# Side-chain changes in a minibinder against a GntR family protein

The target is a GntR family bacterial regulatory protein from Streptococcus urinalis.

Target sequence: MEERNAITQYEQLALLIAKKIAKGQFKEHEKLNPIPKIGDEYSVSRETARKGLKLLESHGVLDFKHGSGVTVASSANAERFINLYQNIVAFTEIQHKISDSIEEQKSYLGELSSLYSHLIDETNE

Starting binder sequence: MSLEEEMQAELDRAFASFEEDLKEVKKLKGGEADLAFLAAKIKYLEEAYNIGTKGFAKWLAQLRAQ

This is the structural model for those sequences.
């Protein structure tokens, strides 16, 4: 239960940035900070920052411009990205609840088996 | 075969295994039948859950590869 992160660190970063875009903190076509500064800002490695931004590009949220840095491509796509990744998290949380329920049912079956064995022993001996 | 078709084939096999377990349960009586039925049910539930979890993990891996 302690390691219940449904999404990776770079996906968490991507989600934070998408939320800022959807809230209007970055306007369409606005240039983002360079990758090293994003890494510093969010306390992640440059590799993680790059992966997060590339993920947003692959979803049409950001646009990597050759020699010009990274700009906001679509606020509507940021909203769609947020909805997708929030649903991934919710789905994973429910998966964990189902796993817990299965383990609980196994435990109860073990208790029933023990009680049945006792009952049979007491009535047949 | 698509992800959905692969998952359905696995689910069909898990259900067929459950049906075989039920045939064995019908040969038992009383508390032994009850315990065997519950065991068969939990086994099937866990197999179906693992198939679904595996399918979701594959879908997520495909999404991440885009």
């Amino acid at each position: 239960m302690e390691e219940r992160n449904a999404i990776t660190q770079y996906e968490q970063l991507a989600l934070l940035i998408a939320k800022k875009i959807a809230k209007g903190q970055f306007k369409e076509h606005e240039k983002l900070n360079p990758i090293p500064k994003i890494g510093d800002e969010y306390s992640v490695s440059r590799e993680t920052a790059r992966k997060g931004l590339k993920l947003l590009e692959s979803h049409g949220v950001l646009d990597f411009k050759h020699g010009s840095g990274v700009t906001v491509a679509s606020s509507a796509n940021a909203e769609r990205f947020i909805n997708l990744y929030q649903n991934i998290v919710a789905f994973t949380e429910i998966q964990h609840k189902i796993s817990d329920s299965i383990e609980e049912q196994k435990s109860y079956l073990g208790e029933l088996s023990s009680l049945y064995s006792h009952l049979i022993d007491e009535t047949n001996e | 075969m698509s992800l959905e078709e692969e998952m359905q084939a696995e689910l069909d096999r898990a259900f067929a295994s459950f049906e075989e377990d039920l045939k064995e349960v019908k040969k038992l009586k009383g508390g032994e039948a009850d315990l065997a039925f519950l065991a068969a049910k939990i086994k099937y539930l866990e197999e179906a859950y693992n198939i679904g979890t595996k399918g979701f993990a594959k879908w997520l891996a495909q999404l991440r590869a885009q």

Every structure and binding effect described here is computed, not measured.

## Candidate 1: positions 53 and 56

The starting binder, our first reference, receives two changes in its second helix: T to N at position 53 and F to L at position 56. T53 only grazes target Q95, while F56 rests against target I88 and F91.

The candidate scores below the reference and is set aside. It has no reliably modelled binding arrangement. Losing the aromatic ring is a plausible cause, but this pair cannot separate the two effects.

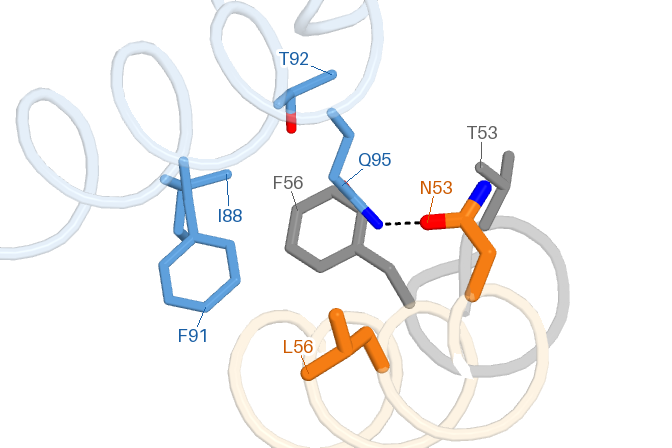
T to N at position 53 and F to L at position 56, with old side chains gray, new ones orange and target I88, F91, T92 and Q95 blue. Here and below, any dashes link polar atoms that lie close in one sampled model; some don't hold up in repeat predictions, and the text doesn't count them.

## Candidate 2: position 60

The change is L to F at position 60, where leucine lies against target I88.

Predicted binding is much weaker, so leucine stays. The complex can no longer be modelled with confidence; the larger, rigid ring may not fit beside I88.

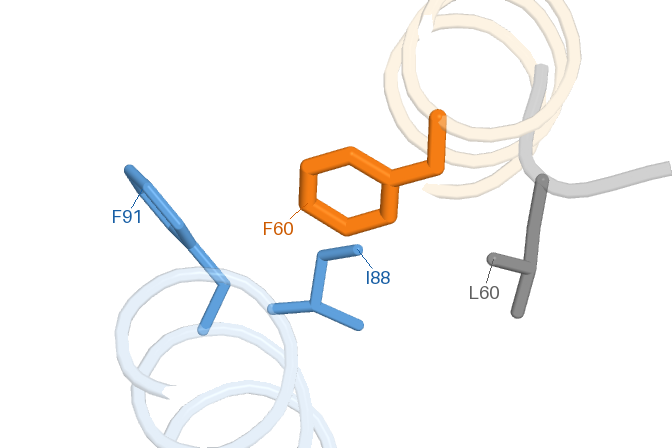
L to F at position 60, beside target I88 and F91.

## Candidate 3: position 53

Next comes T to K at position 53, replacing the threonine that brushes target Q95.

Computed binding goes up, and this candidate becomes the reference. Lysine also makes only marginal contact with Q95, so the contacts do not explain the gain. Its long, positively charged side chain may suit the polar surroundings.

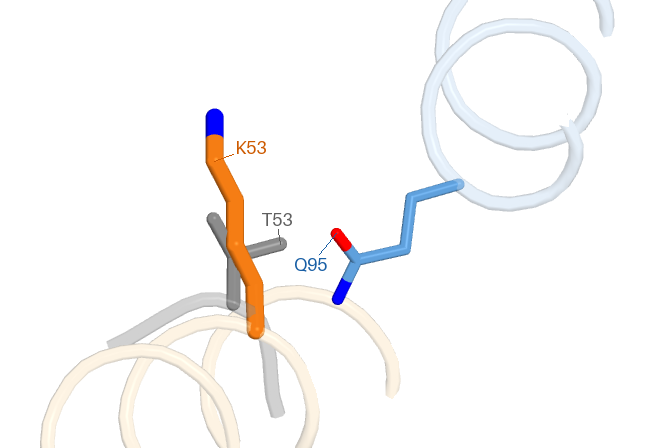
T to K at position 53, with target Q95.

## Candidate 4: positions 45 and 56

This candidate combines L to Y at position 45 with F to V at position 56. L45 touches target I102, and F56 touches target I88 and F91.

It scores far below the reference, and neither change is kept. Its placement on the target is uncertain. Valine may be too short to replace the ring, tyrosine may crowd I102, or both.

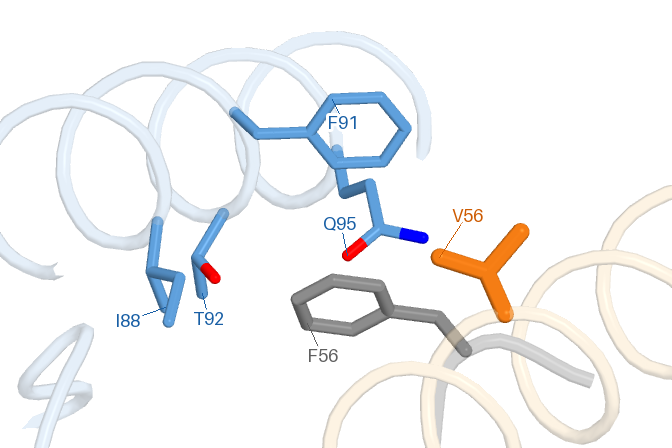
F to V at position 56, with target I88, F91, T92 and Q95.

## Candidate 5: position 59

The change W to A at position 59 replaces a tryptophan that covers target L84 and I88.

Computed binding goes down, and W59 remains. No dependable model of the complex emerges. Alanine's methyl group probably leaves much of this hydrophobic surface uncovered.

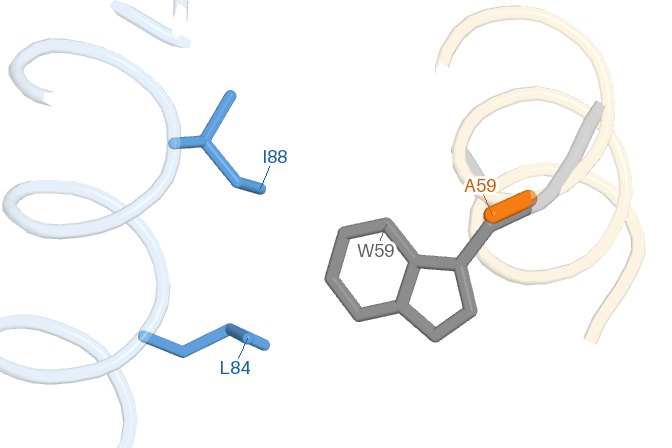
W to A at position 59, opposite target L84 and I88.

## Candidate 6: position 49

Here the change is Y to H at position 49. Tyrosine sits among target Q95, I98, S99 and I102 and hydrogen bonds to the backbone of Q95.

Predicted binding is much stronger, and H49 joins K53 in the reference. Histidine keeps those contacts and adds a hydrogen bond to target S99, while binder K53 now settles against target Q95. The smaller ring, whose nitrogens can donate or accept hydrogen bonds, seems well matched to this partly polar site.

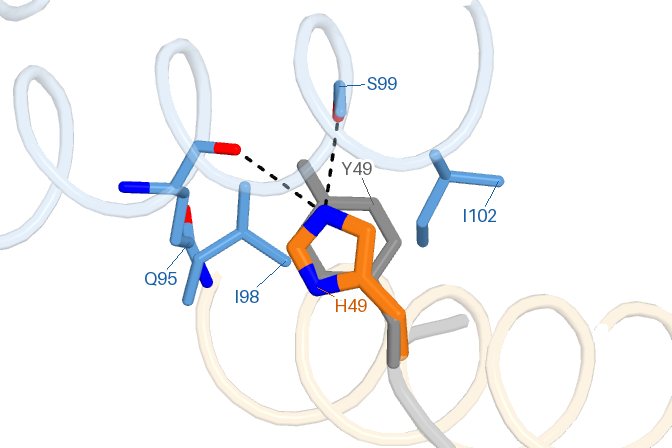
Y to H at position 49, among target Q95, I98, S99 and I102.

## Candidate 7: position 60

With L to I at position 60, the leucine touching target I88 gives way to its isomer.

The result scores below the reference, which keeps L60. Isoleucine still reaches I88, so no lost partner accounts for the drop. Branching nearer the backbone may suit the helix or the local packing less well.

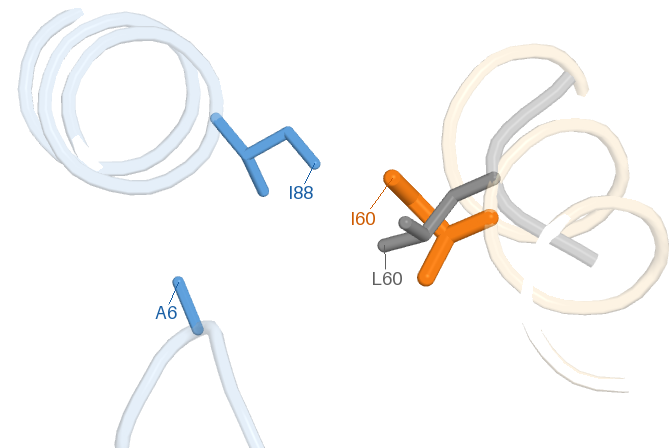
L to I at position 60, with target A6 and I88.

## Candidate 8: position 60

The same contact with target I88 is varied by L to T at position 60.

Predicted binding is weaker, and leucine is retained. Threonine also touches I88, but is smaller, more polar and branched like isoleucine. Together with candidates 2 and 7, this suggests a preference for leucine's particular shape.

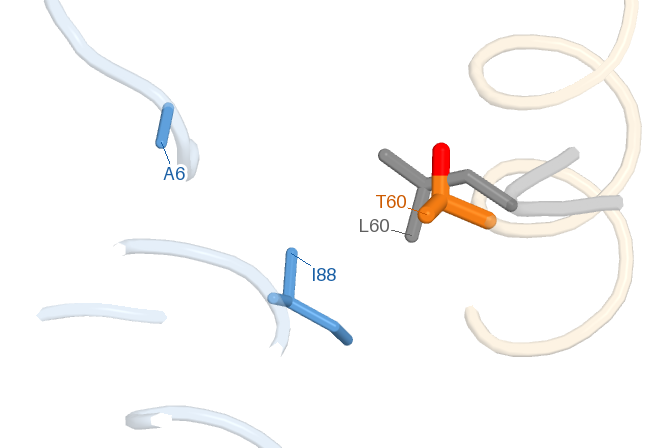
L to T at position 60, near target A6 and I88.

## Candidate 9: positions 38 and 46

The changes are L to N at position 38 and E to N at position 46. L38 meets target L109. E46 leans on target I102 and forms a salt bridge with target K106, while lying near the like charge of target E103.

Computed binding goes down sharply, and both changes are dropped. The bound arrangement is unresolved. Removing a hydrophobic contact or a salt bridge could each be costly, and their shares are unknown.

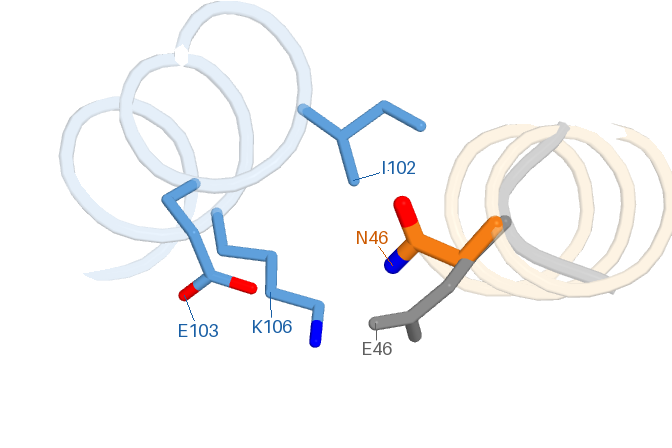
E to N at position 46, overlaid on the reference's pose, with target I102, E103 and K106.

## Candidate 10: position 56

Now F to L at position 56 is made alone, replacing the ring against target I88 and F91.

This candidate scores far below the reference, so F56 stays. Leucine holds on to F91 but loses I88. The ring appears to span both residues in a way that a smaller hydrophobic group cannot.

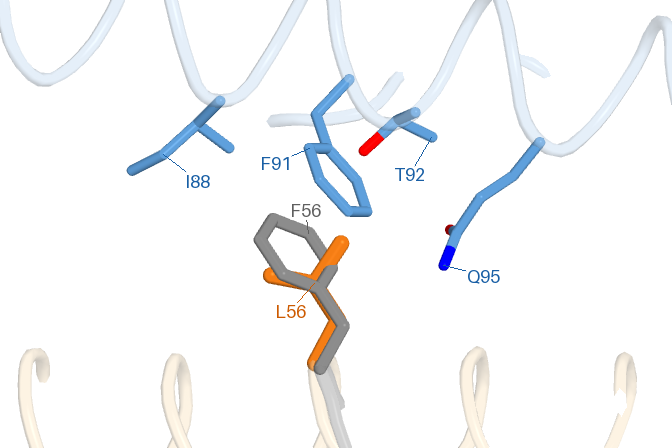
F to L at position 56, facing target I88, F91, T92 and Q95.

## Candidate 11: position 56

The phenylalanine contacting target I88 and F91 is exchanged again, by F to E at position 56.

Predicted binding is much weaker, leaving the reference unchanged. No trustworthy placement is found. Glutamate would probably pay a high price for shedding water beside these nonpolar side chains.

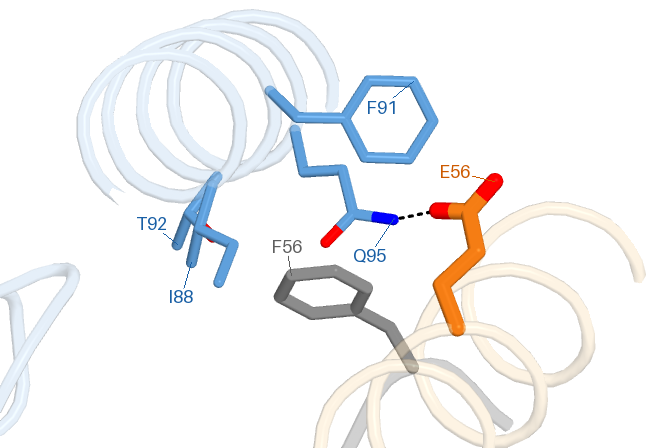
F to E at position 56, with target I88, F91, T92 and Q95.

## Candidate 12: positions 49 and 64

This candidate pairs H to L at position 49 with R to E at position 64. H49 contacts target Q95, I98, S99 and I102, with hydrogen bonds to S99 and the Q95 backbone. R64 forms a salt bridge with target E11.

Computed binding goes down, and neither change carries forward. Binder L49 preserves the packing but lacks the hydrogen bonds. Binder E64 hydrogen bonds to target Y10 and Y85 and touches target Y10, E11 and L55, but puts a like charge beside E11. The new contacts apparently fail to offset the losses, though either change could be responsible.

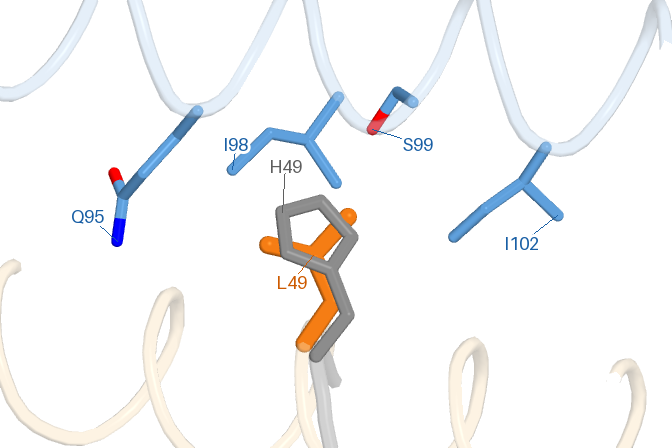
H to L at position 49, among target Q95, I98, S99 and I102.

## Candidate 13: position 35

The change is L to E at position 35, where leucine nestles against target L112, S113 and Y116.

The candidate scores below the reference, and L35 is kept. Glutamate touches S113 and hydrogen bonds to it, but gives up L112 and Y116. That hydrophobic packing seems worth more than the added bond.

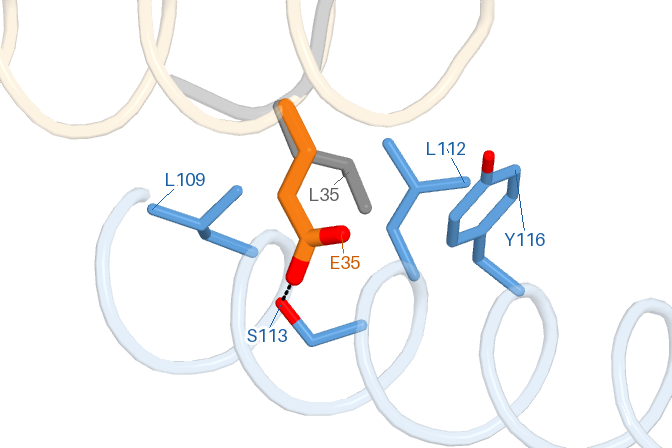
L to E at position 35, with target L109, L112, S113 and Y116.

## Candidate 14: position 31

In G to S at position 31, a side chain is added to a glycine that just skims target Y116.

Predicted binding is much weaker, so glycine remains. Serine lies against Y116, but binder L35 loses its contact with target S113. Even this small addition may hold the helices apart and disturb packing one turn away.

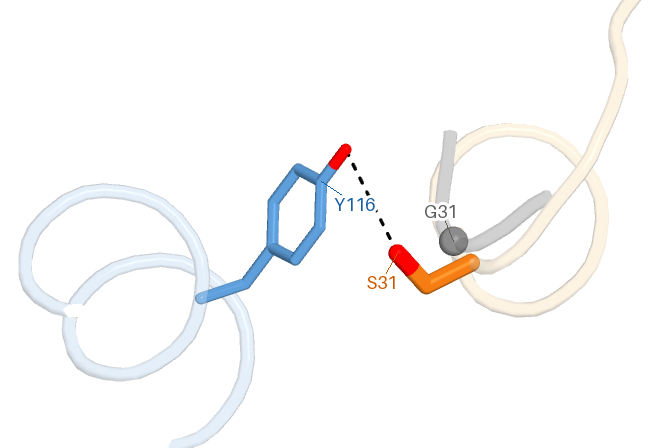
G to S at position 31, beside target Y116.

## Candidate 15: position 46

Next is E to Y at position 46. The glutamate touches target I102 and pairs with target K106, close to target E103.

Computed binding goes down steeply, and the change is discarded. The modelled complex is too uncertain to show new contacts. Tyrosine cannot form the salt bridge, which likely matters, and its bulk may add to the cost.

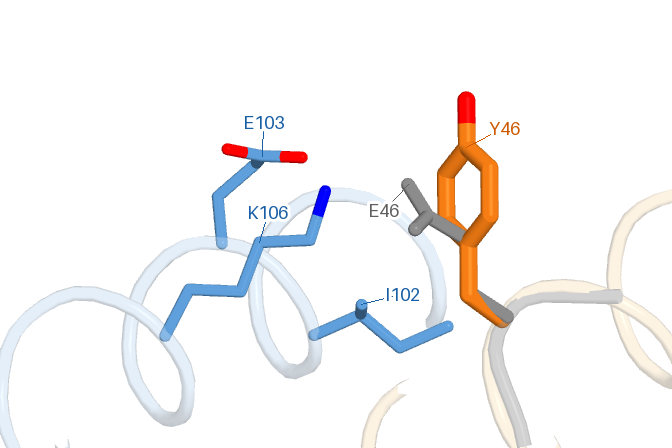
E to Y at position 46, superimposed on the reference's pose, with target I102, E103 and K106.

## Candidate 16: position 35

The change L to S at position 35 replaces the leucine against target L112, S113 and Y116.

It scores far below the reference, which retains leucine. The binder has no well-defined placement. Serine, short and polar, probably covers even less of this patch than glutamate does.

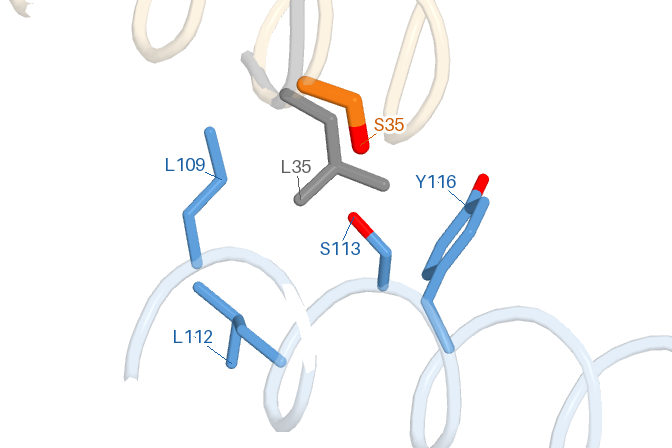
L to S at position 35, laid onto the reference's pose, with target L109, L112, S113 and Y116.

## Candidate 17: positions 34 and 45

Two changes come together: D to H at position 34 and L to Q at position 45. D34 has no consistent contact with the target, and L45 rests on target I102.

Predicted binding is stronger, and both changes enter the reference. H34 only brushes target L112, and Q45 lightly touches target I102 and Q105. These faint contacts do not explain the gain, and neither change can be credited alone.

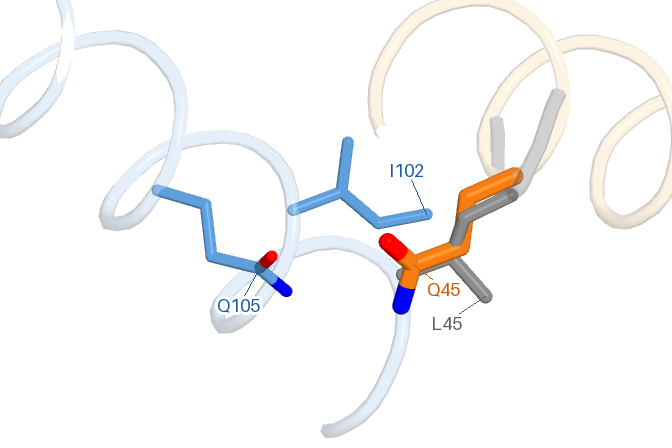
L to Q at position 45, with target I102 and Q105.

## Candidate 18: position 46

The change E to D at position 46 shortens the acid that touches target I102, pairs with target K106 and lies near target E103.

Computed binding is about the same, and the reference keeps E46. Aspartate preserves these relationships and also rests against K106. Read alongside candidates 9 and 15, this suggests that negative charge matters more here than length.

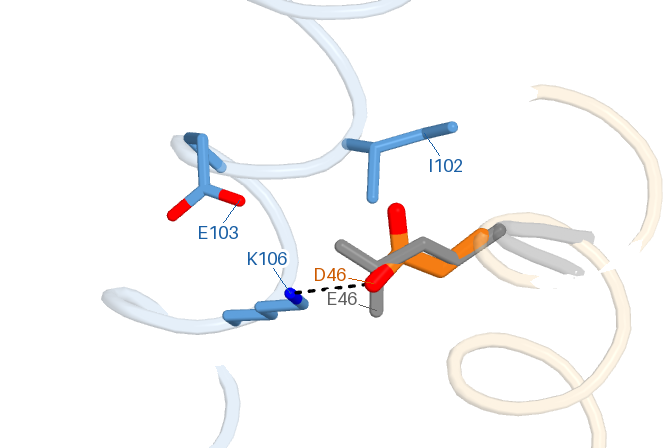
E to D at position 46, with target I102, E103 and K106.

## The resulting design

Candidate 17 is the best overall. It scores far above the starting binder, and its interface is modelled with confidence. It carries D to H at position 34, L to Q at position 45, Y to H at position 49 and T to K at position 53. In this model, K53 also forms a salt bridge with target E2 and a hydrogen bond to target S99.

Final binder sequence: MSLEEEMQAELDRAFASFEEDLKEVKKLKGGEAHLAFLAAKIKYQEEAHNIGKKGFAKWLAQLRAQ

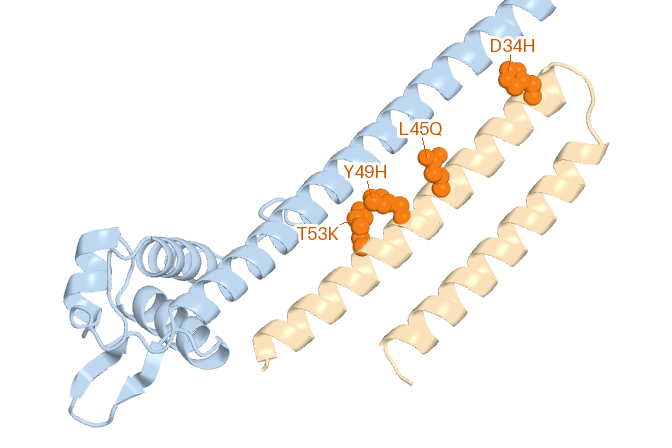
The whole final complex, with the target pale blue, the binder pale orange and side chains that differ from the start as orange spheres.

## What this target wants from a binder

The predictions favor a binding helix with hydrophobic contacts toward both ends and polar partners in the middle. At one end, binder L35 covers target L112, S113 and Y116, with glycine preferred to serine at nearby position 31. Binder L38 and I42 continue the packing over target L109, though neither is varied alone. Toward the other end, binder F56, W59 and L60 gather around target I88, where large aromatic rings are favored at 56 and 59, and leucine at 60.

In the middle, the predictions favor histidine at binder position 49 for combined packing and hydrogen bonding, lysine at 53, and an acid at 46 facing target K106. Binder H34 and Q45 are supported only as a pair, and the case for R64 opposite target E11 also rests on a double change.

The computed results argue against polar replacements at binder position 35, smaller or charged residues at 56, trimming 59 to alanine, a ring or branching near the backbone at 60, and removing the charge at 46. They also caution against adding a contact at the expense of existing hydrophobic packing.